# Mutating a minibinder against a BLUF domain-containing protein

The target was the BLUF domain-containing protein of Rhodospirillales bacterium TMPK1.

Target sequence: MCGRMLLSRLLYVSAAARAYDEDDLIALLRQSRQRNLEDNITGLLLYGNERFVQTIEGPPGAVDALRARLRRDTRHHSYRELFLQEAKTRAYKDWSMAFRHVMPEEMLGFTPLGELLQAADRGAATDLPNAAAIFDGFVRDRDARHGAVDSL

Starting binder sequence: LVERLSPELRRKMLAALRNDPTRSFVRIVRKSRNLGDEELARSFAHDAMYGMSPYFSDEELEELNSQFSIVEIAAIAAELLEEMEQ

A model of the two together, with the target as the first chain:
């Protein structure tokens, strides 16, 4: 049992119920970090253009509990799961409990992600087999651009 | 810290701070430090620097990083932003 580290990986999108100011975002990130540490959840939260896009990975029971909380959370609406599958390893092991945020133009400027988000807004098919790869590609592209300012 | 910034670097940093997401990032760095949350401050300092970096040459970025840590750069930016908004 314990030697079979089954993980669930979730990718979801939602619309923020209101614009988040800096204090709201700080409070959200600090609370999420605490809960995720307790539940052995890793992942990455993107926020921009009043939209949340988040990947989550962890024990299936903890992920299921988080999904139930997200569905009831009035701080956002239009919650849609774009990807939910079992995984044997973490895709974001180097992304500890910290969340990241992005500029809106970064998300819209990465065309596959922009198209994914627009499809989700239209209520397009919930089973988007490329959704996880698109998200991972955006994150990798962003990290490469950050590293391209090498003098830093 | 601000007084150690050359006039040219100051001008370029002020120009970068007209970018709305960058302003939010530097405010979050200041607020996180006031809460004693250095991990969160460092995370947002990286995002702030990413937003500001296009306004500087590679040589200027090297100069900034040789004199200051990334959190210090973000703190300087937060101080300049406060002056700009007055």
């Amino acid at each position: 049992m314990c030697g079979r580290m089954l993980l669930s990986r979730l990718l979801y999108v939602s619309a923020a119920a209101r614009a988040y100011d800096e204090d709201d975002l700080i409070a959200l990130l600090r609370q999420s970090r605490q809960r995720n540490l307790e539940d052995n959840i890793t992942g990455l939260l993107l926020y921009g253009n009043e939209r949340f896009v988040q990947t989550i990975e962890g024990p299936p029971g903890a992920v299921d509990a988080l999904r139930a909380r997200l569905r009831r959370d009035t701080r956002h609406h239009s919650y849609r799961e774009l990807f939910l599958q079992e995984a044997k390893t973490r895709a974001y092991k180097d992304w500890s409990m910290a969340f990241r945020h992005v500029m809106p133009e970064e998300m819209l400027g990465f065309t596959p992600l922009g198209e994914l988000l627009q499809a989700a807004d239209r209520g397009a098919a919930t089973d988007l087999p490329n959704a996880a790869a698109i998200f991972d590609g955006f994150v990798r592209d962003r990290d490469a651009r950050h590293g391209a300012v090498d003098s830093l | 810290l601000v007084e150690r910034l050359s006039p040219e670097l100051r001008r370029k940093m002020l120009a970068a701070l007209r970018n709305d997401p960058t302003r939010s990032f530097v405010r979050i760095v200041r607020k996180s430090r006031n809460l004693g949350d250095e991990e969160l401050a460092r995370s947002f300092a990286h995002d702030a620097m990413y937003g500001m970096s296009p306004y500087f040459s590679d040589e200027e970025l090297e100069e900034l990083n040789s004199q200051f840590s990334i959190v210090e750069i973000a703190a300087i930016a937060a101080e300049l932003l406060e002056e700009m908004e007055q």

All structures and outcomes described here were predicted by computation, and none was checked by experiment.

## Phe25Ile, Glu39Phe and Phe44Tyr

The first step gave the binder isoleucine in place of Phe25 on helix 2, with phenylalanine in place of Glu39 and tyrosine in place of Phe44 on helix 3. Phe25 had rested against target His101, Glu39 had formed a salt bridge with target Arg33, and Phe44 had touched target Leu29. The modelled interaction became much weaker, leaving the starting design as the incumbent, the best so far. No reliable binding arrangement emerged, and the damage could not be assigned to any one mutation.

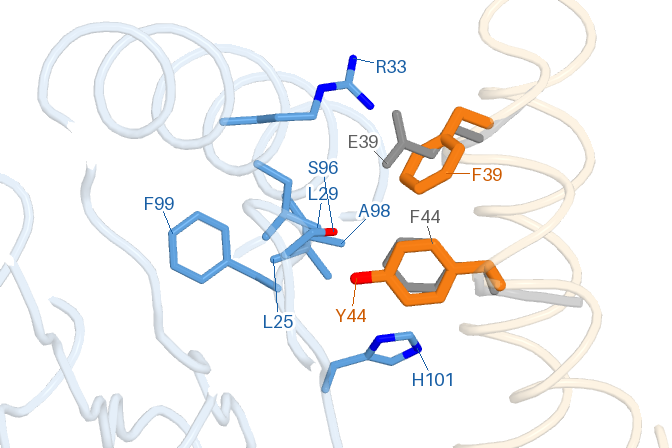
Phe44Tyr and Glu39Phe overlaid on the incumbent's pose near target Leu29, Arg33 and Phe99, with old side chains gray, new ones orange and target residues blue. These views use one predicted model apiece and draw its polar contacts as dashes; a bond that most other predictions lack is treated as absent in the text.

## Lys31Arg, Phe44Tyr and Asn65Thr

Arginine in place of Lys31 and threonine in place of Asn65 accompanied tyrosine in place of Phe44, the neighbour of target Leu29. Lys31, on helix 2, had lain against target Glu22 and Ile26 and paired with Asp23; Asn65, on helix 4, had no lasting target contact. Together they were predicted to impair binding severely. The binder's position became uncertain, although the positive charge at 31 was preserved.

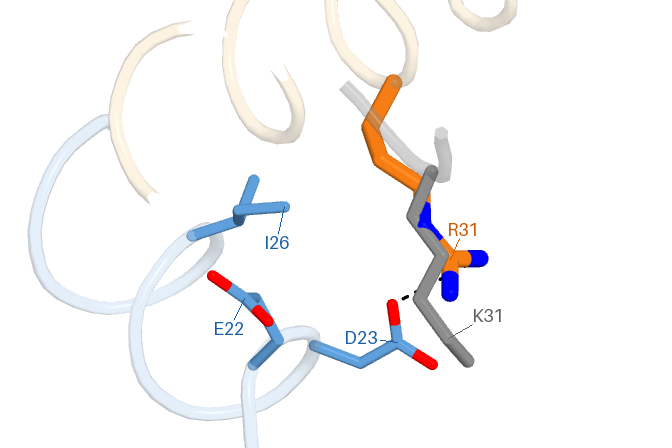
Lys31Arg beside target Glu22, Asp23 and Ile26.

## Phe25Tyr, Leu61Phe and Asn65Leu

This step combined tyrosine in place of Phe25 with two helix 4 mutations, phenylalanine in place of Leu61 and leucine in place of Asn65. Of the old residues, only Phe25 had a steady partner, target His101. Predicted binding fell sharply. Without a dependable model of the complex, there were no contacts to explain why.

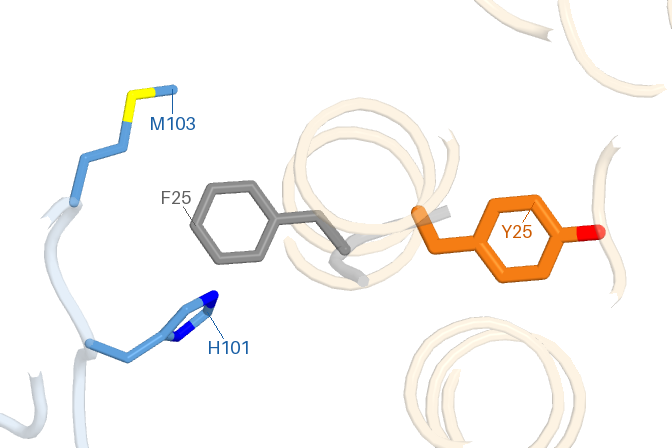
Phe25Tyr superimposed on the incumbent's pose, near target His101 and Met103.

## Ser24Gln, Arg27Trp and Lys31Arg

Helix 2 received glutamine in place of Ser24, tryptophan in place of Arg27 and arginine in place of Lys31. Ser24 had hydrogen-bonded to target Glu22, while Arg27 and Lys31 had made salt bridges with target Glu22 and Asp23, respectively. A far weaker modelled interaction resulted, with no settled pose. Removing a positive charge and adding bulk beside this acidic patch may both have contributed.

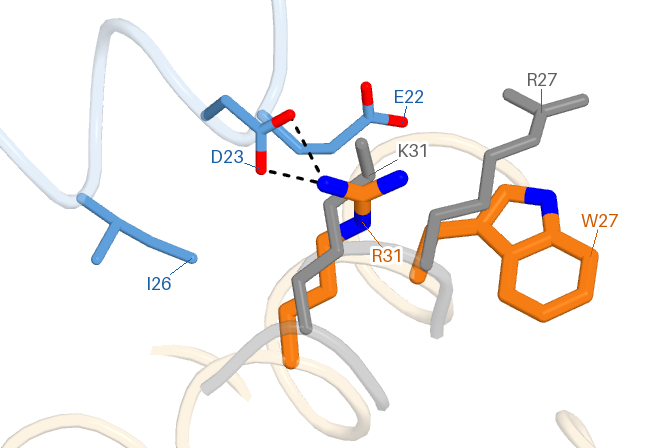
Lys31Arg and Arg27Trp with target Glu22, Asp23 and Ile26.

## Asn65His

Histidine in place of Asn65 altered a helix 4 residue that had no regular partner on the target. The mutation was predicted to impair binding and was dropped. The histidine only grazed target Val149, and binder Asp47 gained a contact with target Arg100, neither of which accounted for the decline.

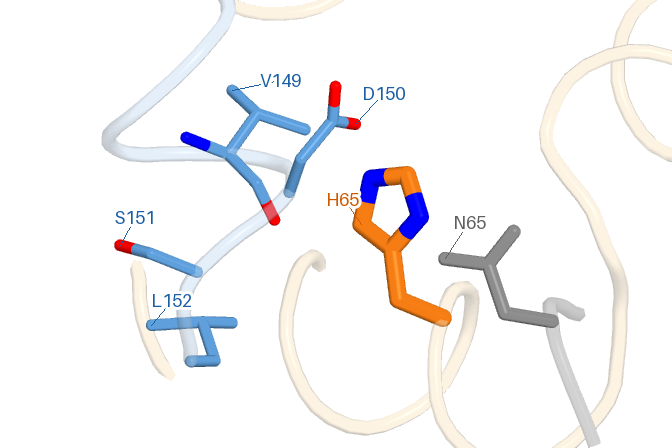
Asn65His near the target stretch from Val149 to Leu152.

## Phe44Trp, Asp58Tyr and Glu62Asp

Next came tryptophan in place of Phe44, tyrosine in place of Asp58 and aspartate in place of Glu62. Phe44 had met target Leu29, whereas the two helix 4 residues had no consistent contact. The modelled interaction got much weaker, and the binder could not be placed with confidence. The larger indole ring may have fitted poorly, but it was not tested alone.

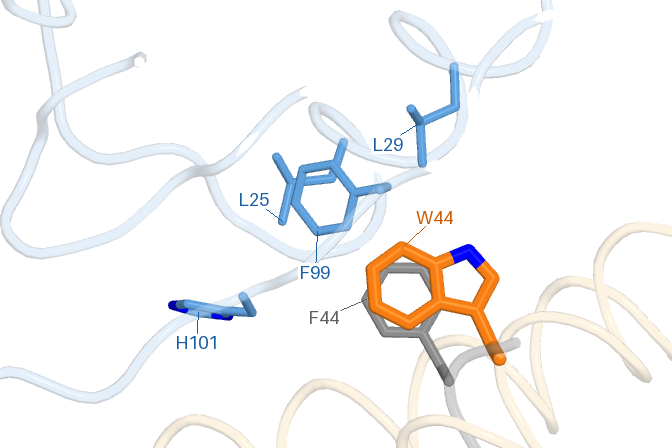
Phe44Trp among target Leu25, Leu29, Phe99 and His101.

## Leu40Met

Methionine in place of Leu40 changed a helix 3 side chain that had nestled against Ile26, Leu29 and Arg30 on a target helix. This alone was predicted to impair binding greatly, and no trustworthy pose remained. Since both residues are hydrophobic, the site probably depended on leucine's branched shape, which the longer, more flexible methionine lacks.

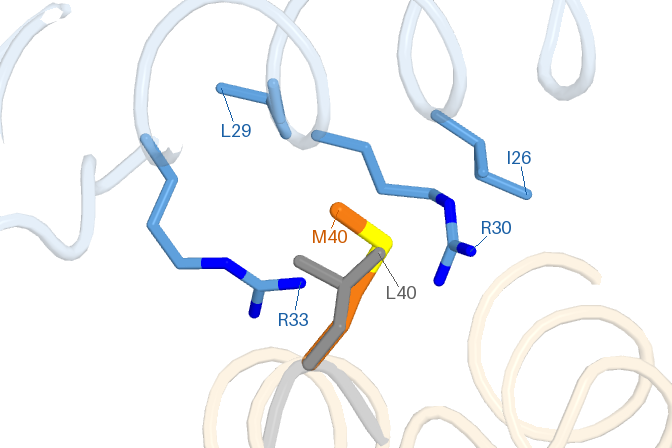
Leu40Met laid over the incumbent's pose, with target Ile26, Leu29, Arg30 and Arg33.

## Arg27Tyr, Ile28Phe and Leu61Phe

This step introduced aromatic rings: tyrosine in place of Arg27, and phenylalanine in place of both Ile28 and Leu61. Arg27 had paired with target Glu22, Ile28 had touched target Glu22 and Ile26, and Leu61 had no steady partner. Predicted binding deteriorated badly, and the complex was left ill defined. A lost salt bridge and crowding along helix 2 were both plausible causes.

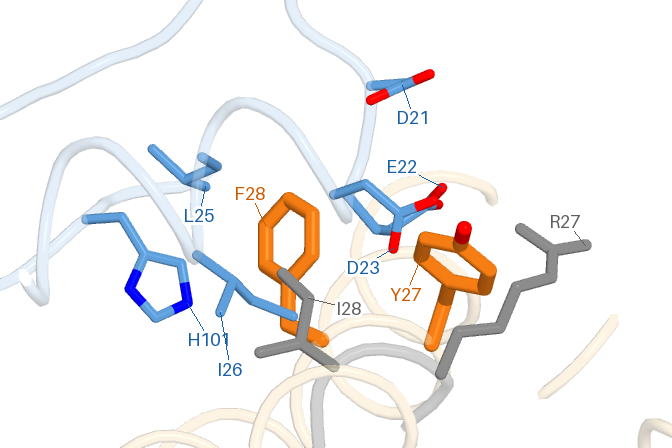
Ile28Phe and Arg27Tyr overlaid on the incumbent's pose near target Glu22, Leu25 and Ile26.

## Phe44Thr

Threonine in place of Phe44 put a small polar residue where a ring had met target Leu29. The modelled interaction was far weaker, so the starting design remained the incumbent. No convincing pose was found. Threonine was probably too short to cover the hydrophobic surface that the ring had reached.

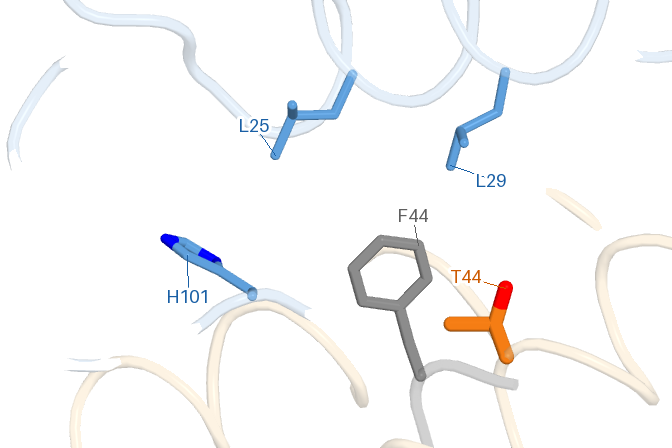
Phe44Thr beside target Leu25, Leu29 and His101.

## Phe25Tyr

Tyrosine in place of Phe25, now on its own, added a hydroxyl to the ring lying against target His101. It was predicted to improve binding, and the variant became the incumbent. Tyr25 leaned on target Met103 and hydrogen-bonded to that residue's backbone and to target Glu106. Elsewhere, binder His46 gained a backbone hydrogen bond with target His146, and binder Met49 reached target Val149.

The hydroxyl probably helped by engaging polar partners while the ring continued to pack. The earlier loss involving this tyrosine therefore pointed to its companions, Leu61Phe and Asn65Leu.

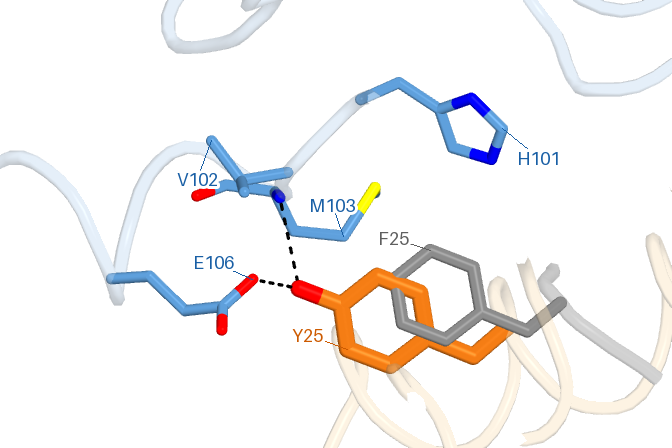
Phe25Tyr with target His101, Val102, Met103 and Glu106.

## Ile28Ala, Phe44Tyr and Glu62Ala

The Tyr25 design received alanine in place of Ile28, tyrosine in place of Phe44 and alanine in place of Glu62. In that incumbent, Ile28 had touched target Glu22 and Ile26, Phe44 target Leu29 and His101, and Glu62 target Leu152. The modelled interaction grew stronger, and all three mutations were carried forward.

The binder shifted on the target. Tyr44 hydrogen-bonded to target Glu22 and packed against it, Ile26 and Phe99, while Ala28 only brushed the target and Ala62 made no lasting contact. Binder Glu39 gained contacts with target Trp95 and Ser96, including a hydrogen bond to the latter's backbone. Meanwhile, binder Ser24, Arg27 and Lys31 gave up their respective hydrogen bond, salt bridge and packing with target Glu22.

Tyr44 had appeared in two rejected variants, so its setting seemed to matter. Trimming residue 28 may have opened a path for the hydroxyl, although this step could not apportion the credit.

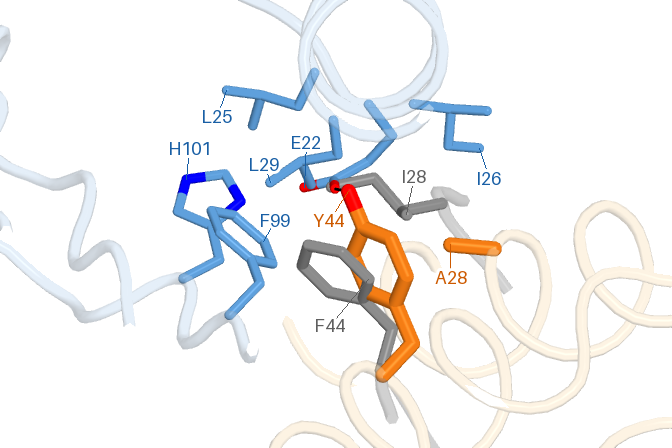
Phe44Tyr and Ile28Ala among target Glu22, Ile26, Leu29, Phe99 and His101.

## Tyr25Phe

Phenylalanine in place of Tyr25 restored the original residue. In the shifted pose, Tyr25 had rested on target His101 and hydrogen-bonded to its backbone. Predicted binding was essentially unchanged, and the incumbent kept its tyrosine. Phe25 packed against target Glu22 and His101, suggesting that the ring sufficed in this arrangement, although the hydroxyl had been useful in the previous one.

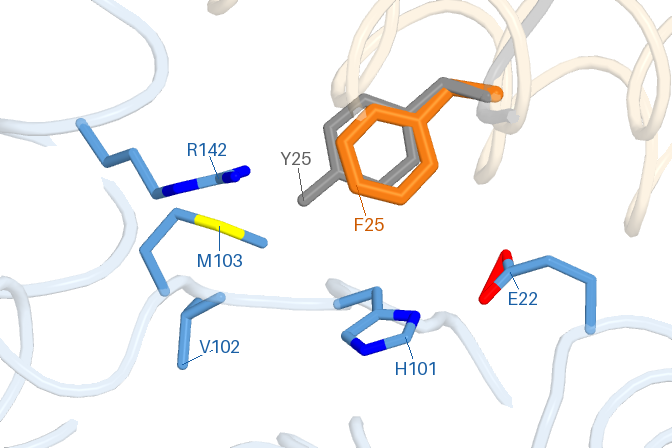
Tyr25Phe near target Glu22, His101, Met103 and Arg142.

## Asp58Glu

Glutamate in place of Asp58 lengthened an acidic helix 4 side chain that had no steady target contact. The modelled interaction stayed about level, and the incumbent stood. Glu58 found no partner either, and keeping the same charge outside the interface probably left little to change.

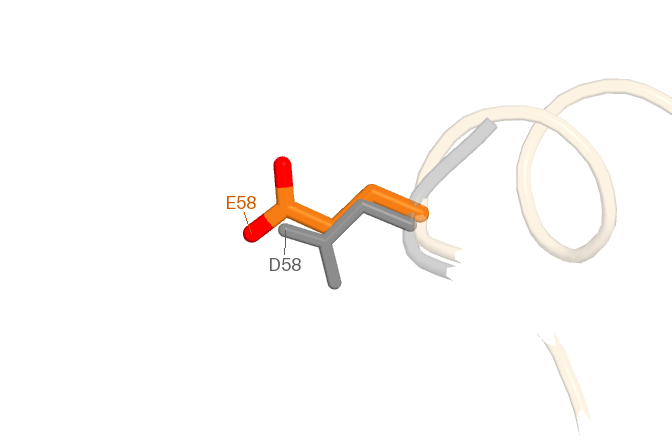
Asp58Glu, with no target residue near enough to be drawn.

## Tyr44Leu, His46Val and Leu61Phe

This step put leucine in place of Tyr44, valine in place of His46 and phenylalanine in place of Leu61. Tyr44 had engaged target Glu22, Ile26 and Phe99. His46, also on helix 3, had lain against target Arg100 and hydrogen-bonded to target Asp143 and His146, while Leu61 had skimmed target Arg145 and His146. The combination was predicted to impair binding heavily, and the binder's placement became doubtful. Neither leucine nor valine can form side-chain hydrogen bonds, a likely cost, though Phe61 may have contributed too.

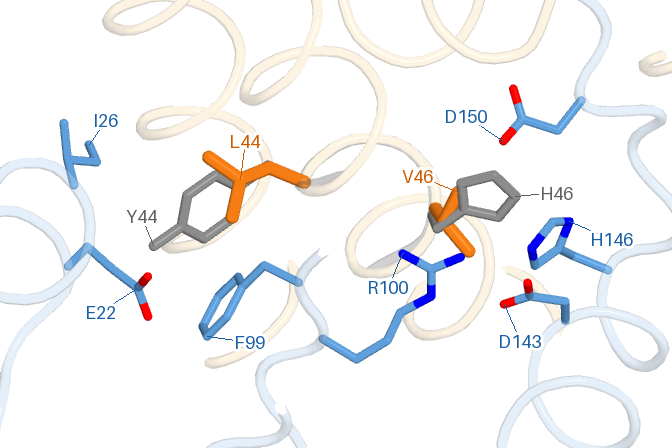
His46Val and Tyr44Leu superimposed on the incumbent's pose, with target Glu22, Phe99, Arg100, Asp143 and His146.

## Ser24Ala, Ala28Glu and Glu39Lys

Alanine in place of Ser24 came with glutamate in place of Ala28 and lysine in place of Glu39. Ser24 and Ala28 had made only glancing contact around target Glu22. Glu39 had touched target Arg33, Trp95 and Ser96 and hydrogen-bonded to the target backbone at Ser96 and Met97. The modelled interaction weakened drastically, leaving no credible pose. Lysine cannot accept those hydrogen bonds, and repulsion may have arisen both between Lys39 and target Arg33 and between Glu28 and target Glu22.

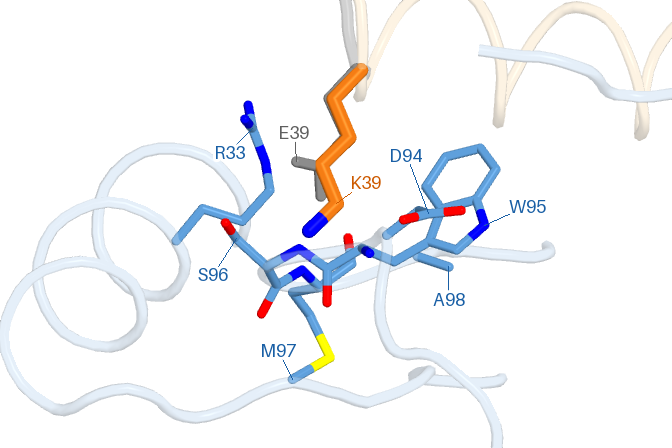
Glu39Lys laid over the incumbent's pose, near target Arg33, Trp95, Ser96 and Met97.

## Tyr50Glu

Glutamate in place of Tyr50 exchanged a helix 3 residue that had hydrogen-bonded to target Glu106 and packed against it, Arg142 and Arg145. A large loss of predicted binding followed, with no well-defined complex. Despite the nearby arginines, an acid did not suit this site, probably because it sacrificed the ring's packing and brought a like charge toward target Glu106.

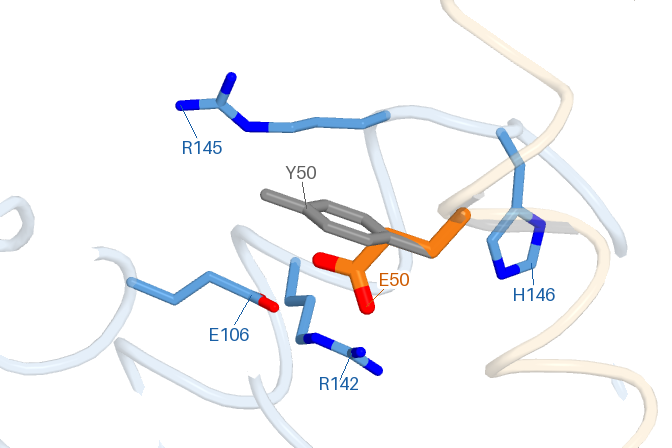
Tyr50Glu overlaid on the incumbent's pose, with target Glu106, Arg142, Arg145 and His146.

## Tyr44Phe

Phenylalanine in place of Tyr44 removed only the hydroxyl that had bonded to target Glu22. The modelled interaction became far weaker, and tyrosine was retained. The ring still met target Ile26 and Phe99, but binder Tyr25 lost its hydrogen bond to the backbone of target His101. A new salt bridge from binder Lys31 to target Glu22 and a contact between binder Leu61 and target His146 did not compensate. This step isolated the hydroxyl's importance in the incumbent, where it probably anchored the shifted pose.

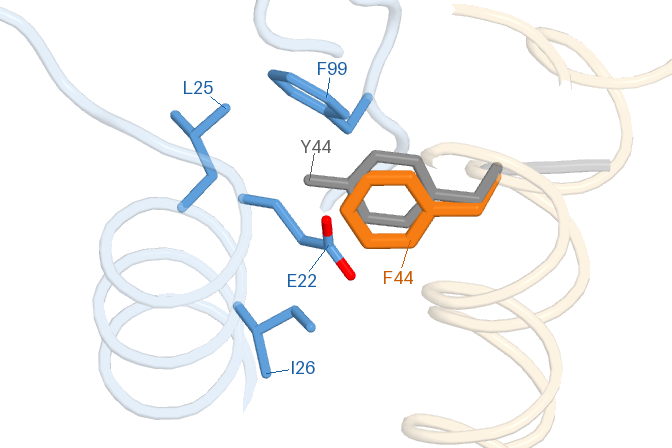
Tyr44Phe beside target Glu22, Leu25, Ile26 and Phe99.

## The design with Phe25Tyr, Ile28Ala, Phe44Tyr and Glu62Ala

The best design overall carried these four mutations and was predicted to bind far better than the starting one, through a confidently modelled interface.

Final binder sequence: LVERLSPELRRKMLAALRNDPTRSYVRAVRKSRNLGDEELARSYAHDAMYGMSPYFSDEELAELNSQFSIVEIAAIAAELLEEMEQ

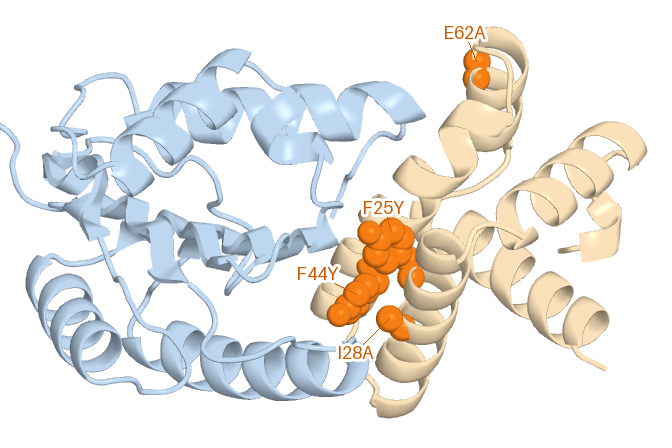
The whole final complex, with the target pale blue, the binder pale orange and side chains that differ from the start as orange spheres.

## What the target wanted from a binder

The predictions favored an interface carried mainly by binder helix 3. Position 44 called for tyrosine, its ring against target Ile26 and Phe99 and its hydroxyl on target Glu22, in a design that also had small alanines at 28 and 62. Position 40 preferred branched leucine against target Ile26 and Leu29, and position 50 tyrosine among target Glu106, Arg142 and Arg145. On helix 2, either tyrosine or phenylalanine at 25 served against target His101 in the final pose.

Polar contacts surrounded this core, though their individual worth was not established. Binder Glu39, Ser43 and Asp47 hydrogen-bonded along the target backbone from Ser96 to His101, and binder His46 bonded to target Asp143 and His146. Charges were complementary: binder Lys31 and Arg42 paired with target Asp23 and Asp150, binder Asp37 with target Arg30 and Arg33, and binder Asp47 with target Arg142.

The predictions argued most directly against methionine at 40, glutamate at 50, and shrinking residue 44 or removing its hydroxyl, and less strongly against histidine at 65. More tentatively, because the mutations came in groups, they disfavored bulky rings at 27, 28 and 61, an acid at 28, and the replacement of Glu39 or His46.